# A minibinder for a Streptosporangium lipocalin-like protein

The target is a lipocalin-like domain-containing protein from Streptosporangium.

Target sequence: MDLVGAWRLVEWRIAHAGGRISHPFGRDAVGLLCYTSDGYMSATVARAGRPPLRGTGSRQACPQEQAEAFASFFCCSGRYEARDGQVAHDVEMALDPAVTGTIQIHELNFDGDRLILAAVEDGGWHTLIWRRG

Starting binder sequence: MKEIELEETYISPNGEELPVKAVLEVYEFGRRGWIAYRLTVTVTRDGKSYTKRFPVNESPLPDPDDDEELLEFADAILAQALEAIEAQ

Predicted complex (target, then binder):
């Protein structure tokens, strides 16, 4: 199976201690993951149906609306390498600046027409399931 | 490459005691030489072993040269890894 191309999010779930399963942006979260043949990646994941910010522009919306928009959207981009059943994302840019400059490694599996990425992060077991877009 | 090994007993939600072996690996990944962390957990039940691997993207990560910090880190995430295995 080949990583190169565009992938649409099917599901993002987190398994927590005690067996609880959550979906950070809901079961209907949307996302686009792209890998280029020359070694770049871009990922965007969002809650479906995010309300537009009010005011004369997004930068003048009230702080609570800005925080909600920030908390319901994930993006990062950079370079990638895939080998030995893993993919590493060398994050060059991200919505959350704390993610910039980090290396995000996922276990990589193909299941039929689906790409499955998994890793431990923030005390939870993340699984992201993708299909060709 | 470095490995830190743990052996523990996992007590499942129904009270069953299961032997567990875990290995925290610290290794280089990719041509840029990134330092990567991966936890491999093996749980044995009725003579059968089940193994799962967990790349670790926690922040902050432990110092790769401090074995005591690595061991404390591995122990802290192992209980959560075992719960995730049971949930699947």
């Amino acid at each position: 199976m080949d990583l190169v191309g565009a992938w649409r999010l099917v599901e993002w779930r987190i398994a927590h201690a005690g067996g609880r399963i959550s979906h950070p942006f809901g079961r209907d979260a949307v996302g686009l993951l792209c890998y280029t043949s020359d070694g770049y990646m871009s990922a965007t994941v969002a809650r479906a149906g995010r309300p537009p910010l009010r005011g004369t522009g997004s930068r003048q919306a009230c702080p609570q609306e800005q925080a909600e928009a920030f908390a319901s959207f994930f993006c990062c981009s950079g370079r990638y390498e895939a080998r030995d059943g893993q993919v590493a994302h060398d994050v060059e840019m991200a919505l959350d600046p704390a993610v910039t400059g980090t290396i995000q490694i996922h276990e990589l599996n193909f299941d039929g027409d689906r790409l499955i990425l998994a890793a431990v992060e923030d005390g939870g077991w993340h699984t992201l399931i993708w299909r060709r877009g | 490459m470095k490995e830190i090994e743990l052996e523990e007993t996992y007590i499942s939600p129904n009270g069953e005691e299961l032997p567990v072996k875990a290995v925290l690996e610290v290794y280089e990944f990719g041509r840029r030489g990134w330092i990567a962390y991966r936890l491999t957990v093996t749980v044995t039940r009725d003579g059968k072993s089940y193994t799962k691997r967990f790349p670790v993207n926690e922040s902050p990560l432990p110092d790769p040269d401090d074995d005591e910090e690595l061991l404390e880190f591995a122990d802290a995430i192992l209980a959560q890894a075992l719960e995730a295995i049971e949930a699947q």

Every structure and outcome here reflects how a computer model sees the interface, and none comes from an experiment.

## The loop and the strands

Round 1 makes the binder substitutions R31Y and R38Y, which together are expected to reduce affinity sharply. In the starting design, loop residue R31 forms a salt bridge and a backbone hydrogen bond with the target's E81, while R38, on strand 3, only grazes the target's Q86. The variant has no reliable placement on the target. Removing positive charges near an acidic surface may be the cause, but the blame cannot be divided. The start remains the working design.

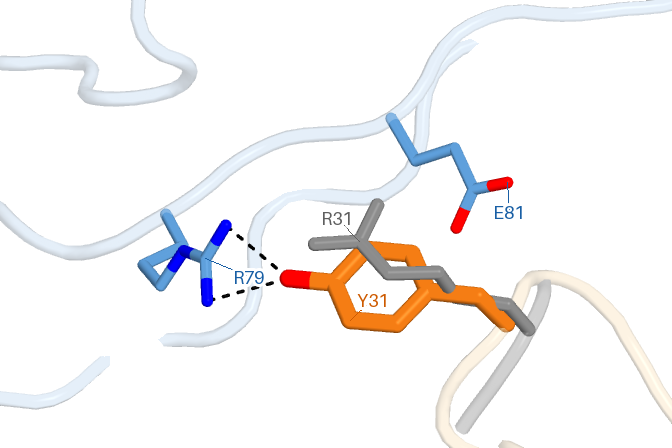
R31Y beside the target's R79 and E81, with the old side chain in gray, the new one in orange and target residues in blue. Each close-up shows one of several predicted models, with close polar atoms joined by dashes; a bond that most other predictions lack is treated as absent in the text.

Round 2 pairs W34D in the loop with A84I in the helix, and is expected to enhance affinity. The binder's W34 lies across the target's E81, A88, D90 and I103. The smaller D34 retains only I103 and sits near the like-charged D90, hardly an obvious gain. I84 meets the target's W125 as alanine did, with more hydrophobic surface to offer. Elsewhere, the binder's E28 gains a backbone hydrogen bond to the target's R83, while R31 loses its own to the target's E81. Neither substitution can be credited alone, and both enter the working design.

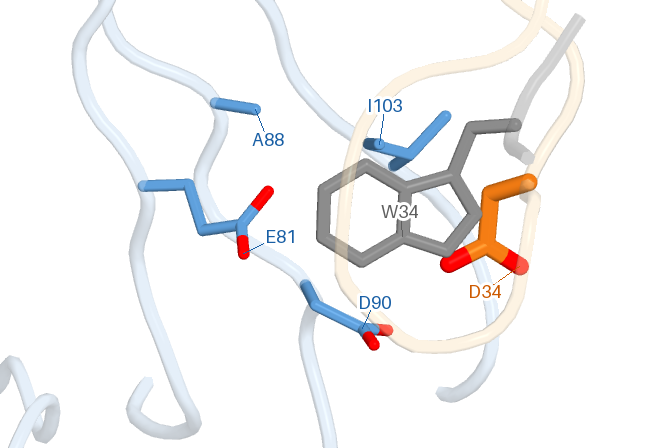
W34D with the target's E81, A88, D90 and I103.

In round 3, I35F and R53Y bring a large expected reduction in affinity. The binder's I35, on strand 3, just brushes the target's I103, and R53, on strand 4, rests against the target's E107. The new aromatic rings may crowd the interface or disturb the binder's sheet, but no dependable complex emerges to show which. Both are discarded.

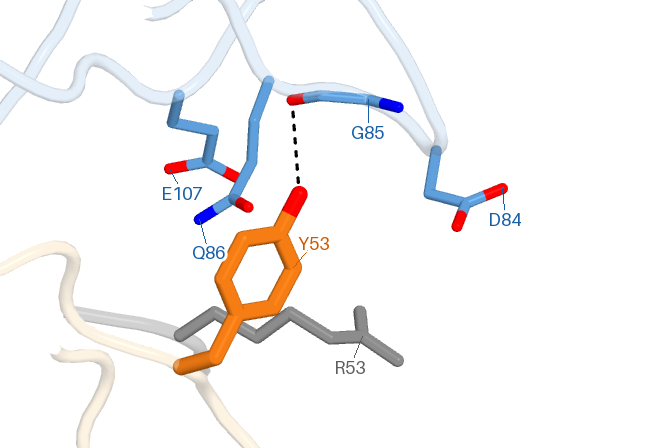
R53Y near the target's D84, G85, Q86 and E107.

Round 4 reverses two charges with R53E and E58R, and affinity is expected to fall steeply. The binder's loop residue E58 lies against the target's E121 and D122 and hydrogen-bonds to the backbone of D122 and G123. Arginine would forfeit those bonds, though it might suit the acidic neighbors, while E53 would put a negative charge by the target's E107. The variant finds no convincing pose and is dropped.

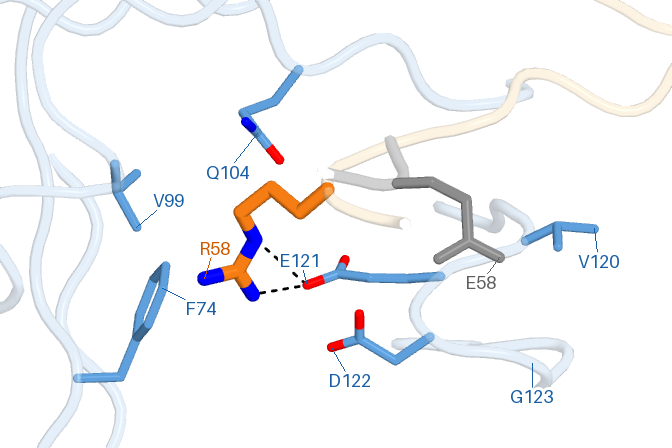
E58R with the target's F74, V99, Q104 and V120 through G123.

## Strand 4 and its neighbors

Round 5 tests P55N alone, which is expected to reduce affinity. The binder's P55, on strand 4, contacts the target's I105, H106, E107, A119 and W125, and pairs backbone to backbone with V120. Asparagine keeps that pairing and adds a hydrogen bond to the E107 backbone, but gives up A119 and W125. The binder's R38 gains polar contacts, while N57 loses packing against the target's Q104 and I105. A polar amide may be awkward in this close-packed spot, so extra hydrogen bonds need not mean a better design. Proline stays.

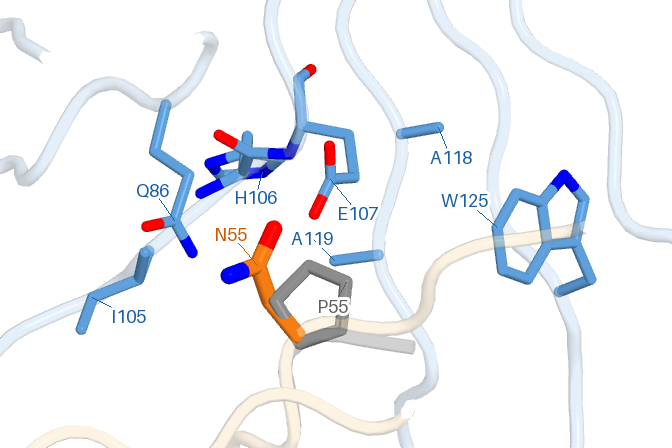
P55N among the target's Q86, I105, H106, E107, A118, A119 and W125.

A large drop in affinity is expected from round 6, which combines R38Y and E58V. In the working design, the binder's R38 now packs against the target's Q86 and hydrogen-bonds to it. Tyrosine would change both the reach and the charge there, and valine cannot replace the side-chain hydrogen bonds of E58. The variant cannot be placed with confidence and is set aside.

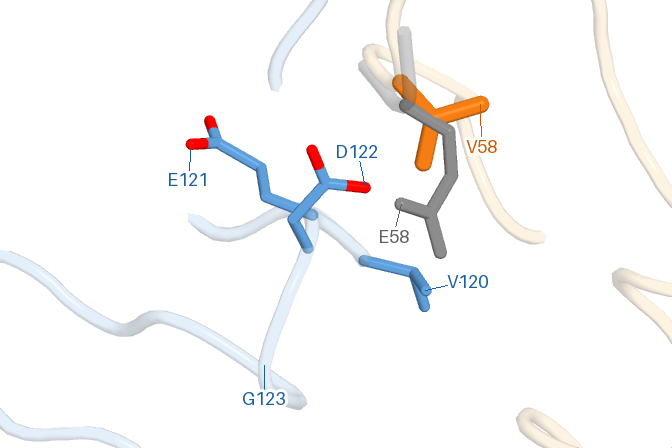
E58V beside the target's V120, E121, D122 and G123.

Round 7 introduces R32N and P55A, and the pair is expected to enhance affinity greatly. In the binder's loop, N32 trades a salt bridge to the target's D90 for faint contact. A55 keeps the packing on the target's I105, H106 and E107 and the pairing with V120, and adds a backbone hydrogen bond to E107. Unlike proline, alanine has a backbone NH to donate. The binder's R38 also gains a salt bridge to the target's E107 and a hydrogen bond to its D84 backbone. N55 produced similar changes, so alanine's advantage may lie in being small and nonpolar. Both substitutions are carried forward.

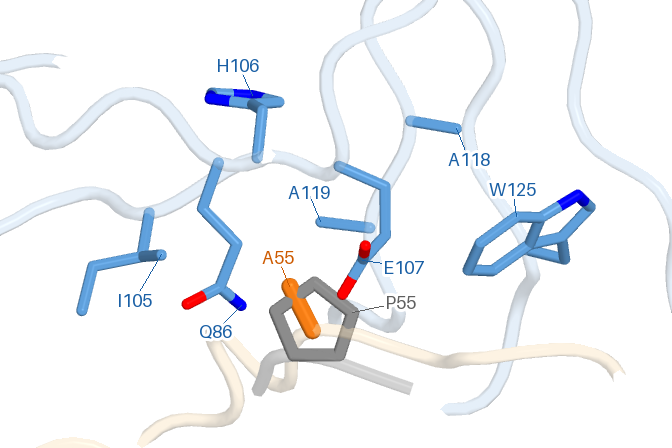
P55A among the target's Q86, I105, H106, E107, A118, A119 and W125.

With A55M and E58V, round 8 is expected to reduce affinity severely. Methionine would push a long side chain into the place where the binder's A55 fits against the target's I105, H106 and E107. Valine again removes the carboxylate that holds the target's D122–G123 turn. Either could explain the lack of a credible pose, and neither is kept.

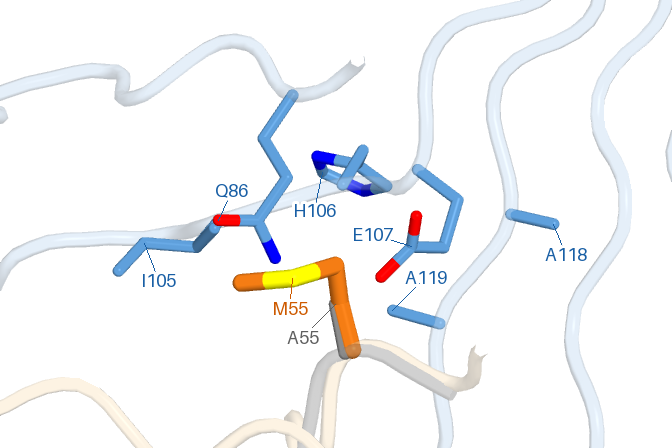
A55M, laid onto the earlier design's pose, with the target's Q86, I105, H106, E107, A118 and A119.

## The charged contacts

Round 9 tries R38E and E58M, with a heavy expected loss of affinity. The binder's R38 now engages the target's D84, Q86 and E107, and glutamate would turn its attraction to E107 into repulsion. Methionine offers length at position 58 but no comparable hydrogen bonding. No trustworthy complex is predicted, and the working design stands.

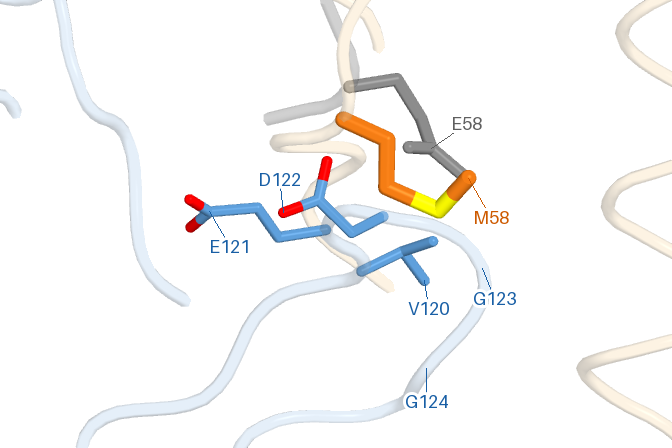
E58M, laid onto the earlier design's pose, with the target's V120 through G124.

Round 10, A36S with E58V, is also expected to reduce affinity greatly. The binder's A36, on strand 3, makes only glancing contact with the target's I105, and serine is a modest change. Yet this variant too lacks a reliable pose and is rejected. Suspicion falls on E58V, which has fared badly with each partner, although it has not been tested alone.

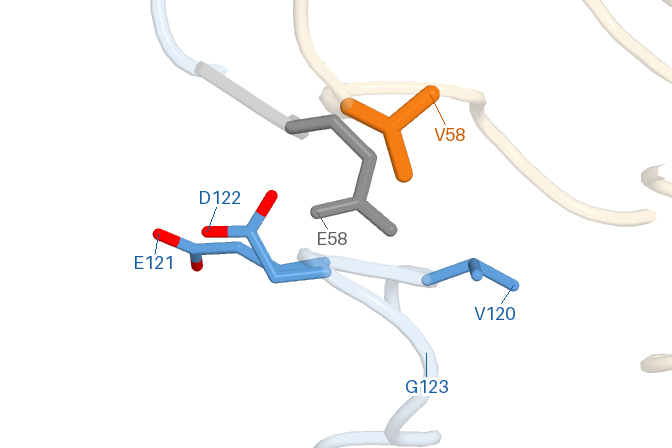
E58V against the target's V120, E121, D122 and G123.

Round 11 combines R53H with E58R and is expected to leave affinity about the same. The binder's H53 packs against the target's E107, which R53 by now scarcely reaches. R58 loses the hydrogen bonds to the target's turn, but replaces the like-charge encounter with D122 by a salt bridge. Position 58 can therefore accept either charge. This points toward R53E as the trouble in round 4, though the working design has changed since then. Neither substitution is adopted.

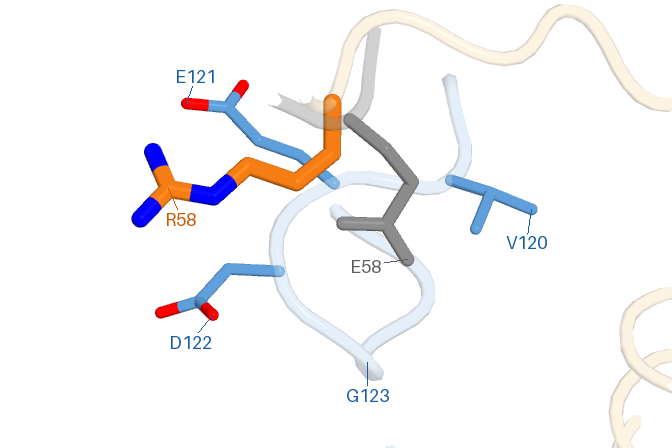
E58R with the target's V120, E121, D122 and G123.

## The loop and strand 3

Round 12 makes the single reversion N32R, and little change in affinity is expected. Where the binder's N32 hardly meets the target's D90, arginine restores the salt bridge and adds a hydrogen bond to the target's G101 backbone. These contacts may be too exposed to water to add much. N32 stays, and because position 32 matters so little, the gain in round 7 can be attributed mainly to P55A.

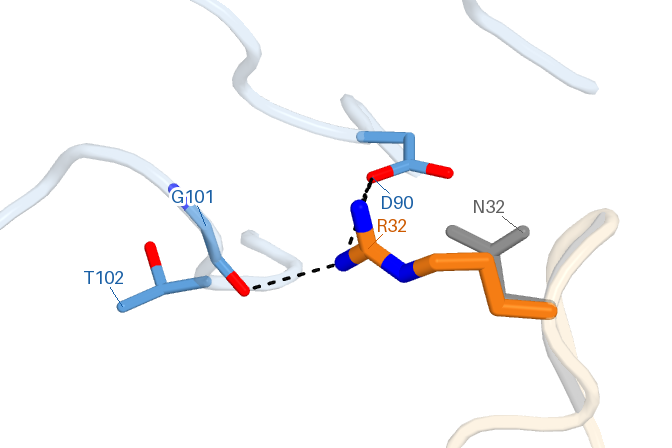
N32R near the target's D90, G101 and T102.

For round 13, D34W and L39Y, the expectation is a large reduction in affinity. The binder's W34 recovers its broad contact with the target's E81, A88, D90 and I103, while position 39, on strand 3, has no consistent target contact as leucine or tyrosine. The binder's R31 regains its backbone bond to the target's E81, but E28 loses its bond to the target's R83 and F29 leaves the target's I105. This partly undoes round 2, suggesting that tryptophan shifts the loop unfavorably, although Y39 could also disturb the fold. The pair is discarded.

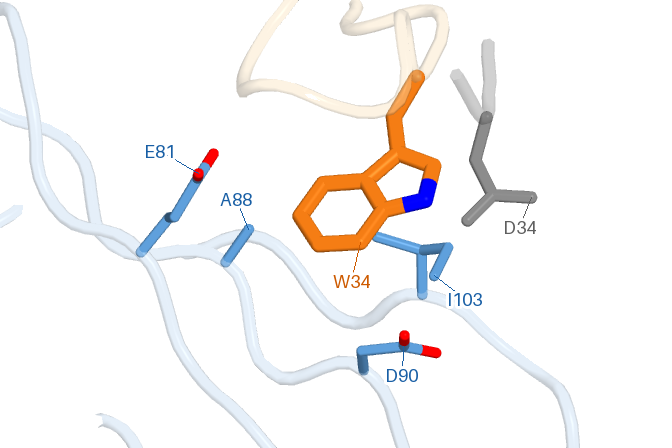
D34W with the target's E81, A88, D90 and I103.

Round 14 brings F29E and R38Q, which are expected to reduce affinity drastically. The ring of the binder's F29 spreads over the target's E81, R83, Q86, A88 and I105. Glutamate would put a charge on this partly hydrophobic patch, and glutamine at position 38 cannot form the salt bridge to the target's E107. With no dependable pose to separate the effects, both are dropped.

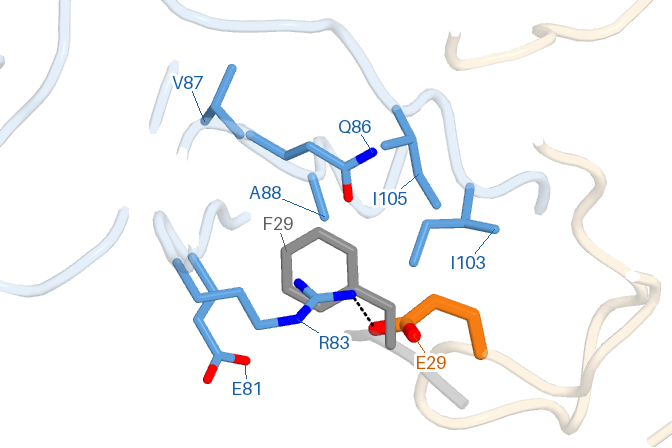
F29E among the target's E81, R83, Q86, V87, A88, I103 and I105.

## The helix and the surrounding contacts

Affinity is expected to fall sharply in round 15, with R38I and E83V. Isoleucine lacks the charge and reach of the binder's R38. On the helix, the binder's E83 rests on the target's A17 and hydrogen-bonds to its G18 backbone, which a valine side chain cannot do. No convincing complex results, and the working design is unchanged. Every replacement of R38 has fared badly, though always alongside another substitution.

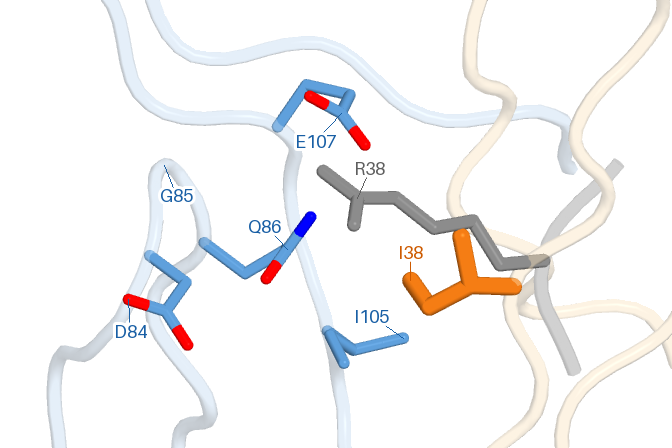
R38I with the target's D84, G85, Q86, I105 and E107.

Round 16 tests A81I alone, and it is expected to enhance affinity. The binder's A81, on the helix, has no steady contact in the working design, whereas isoleucine reaches the target's V120. The binder's I84 also gains the target's A15 and F29 gains its V87, while E58 slips off V120. The larger hydrophobic side chain plausibly fills a gap between the helix and the target's strand. I81 joins the working design.

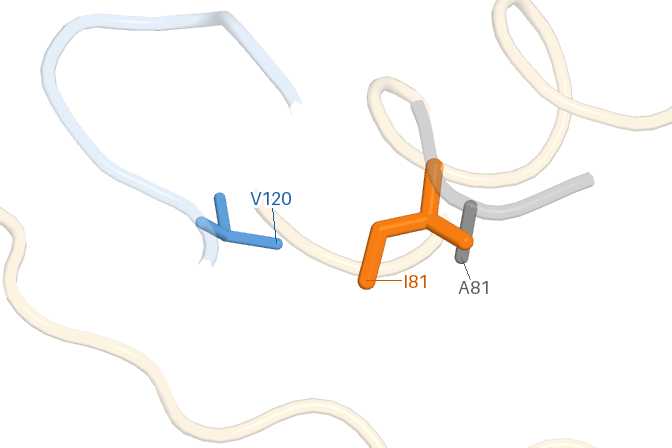
A81I beside the target's V120.

Round 17 changes the helix with Q80E and I84A, at a large expected cost in affinity. The binder's residue 80 contacts the target's G123 either way. I84 spans the target's A15, H16, G124 and W125, but alanine reaches only A15 and H16. Lost hydrophobic packing is a likely cause and would fit round 2, though the added negative charge may also hurt. Neither substitution is retained.

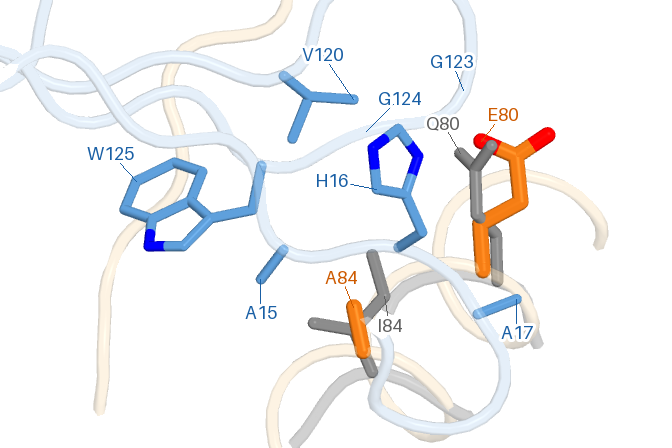
I84A and Q80E with the target's A15, H16, A17, V120, G123, G124 and W125.

F29W and A55Y, in round 18, are expected to reduce affinity greatly. The binder's W29 covers much the same patch as phenylalanine, exchanging the target's V87 for I103. Y55 extends to the target's Q86 but loses the backbone hydrogen bond to E107. The binder's R38 loses its hold on the target's D84 and Q86, and E28 its bond to the target's R83. A new salt bridge from the binder's K52 to the target's E107 does not make up for this. Tyrosine may be crowding R38 out, although W29 could contribute, and both are rejected.

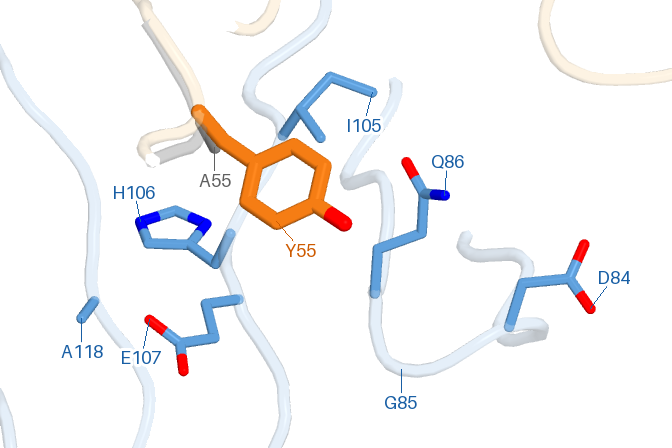
A55Y among the target's D84, G85, Q86, I105, H106, E107 and A118.

Round 19 revisits N32R, and affinity is expected to be essentially unchanged. The binder's N32 now hydrogen-bonds to the target's D90, and arginine simply exchanges that bond for a salt bridge. Asparagine stays.

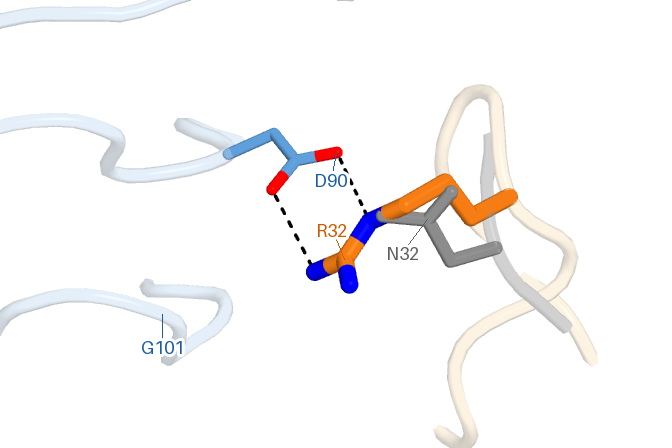
N32R near the target's D90 and G101.

## The interface as a whole

The best design is the working design from round 16, carrying R32N, W34D, P55A, A81I and A84I. Its interface is predicted with confidence, and it is expected to have much higher affinity than the start.

Final binder sequence: MKEIELEETYISPNGEELPVKAVLEVYEFGRNGDIAYRLTVTVTRDGKSYTKRFAVNESPLPDPDDDEELLEFADAILAQILEIIEAQ

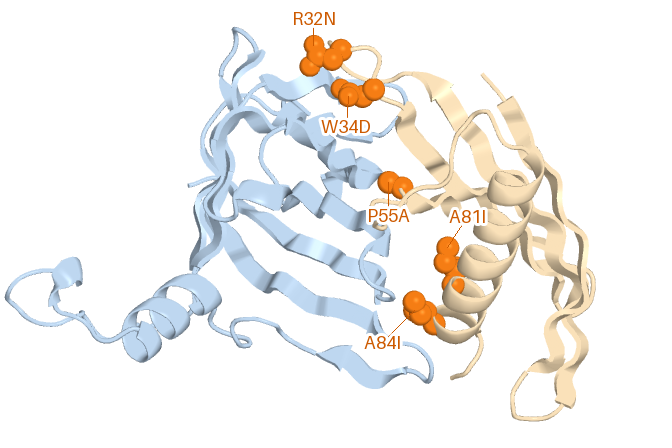
The whole final complex, with the target in pale blue, the binder in pale orange and side chains that differ from the start as orange spheres.

The predictions favor a binder that pairs its backbone with the target's V120, through positions 55 and 57, and also bonds to I105 and E107. Position 55 does best with a small nonpolar residue that has a free backbone NH. Proline and asparagine do less well, and variants with bulky residues there fare poorly.

Around this pairing, the predictions favor hydrophobic packing: isoleucine at binder position 81 against the target's V120, isoleucine at 84 against its A15, H16 and W125, and phenylalanine at 29 over its A88 and I105. Of these, only I81 was tested in isolation.

The remaining preferences come largely from paired substitutions and are less certain. Arginine at binder position 38 suits the target's D84, Q86 and E107. Position 58 accepts glutamate or arginine beside the target's D122, while position 32 takes asparagine or arginine equally well. The predictions argue against hydrophobic residues at 58, acidic residues at 29, 38 or 53, and tryptophan in place of aspartate at 34.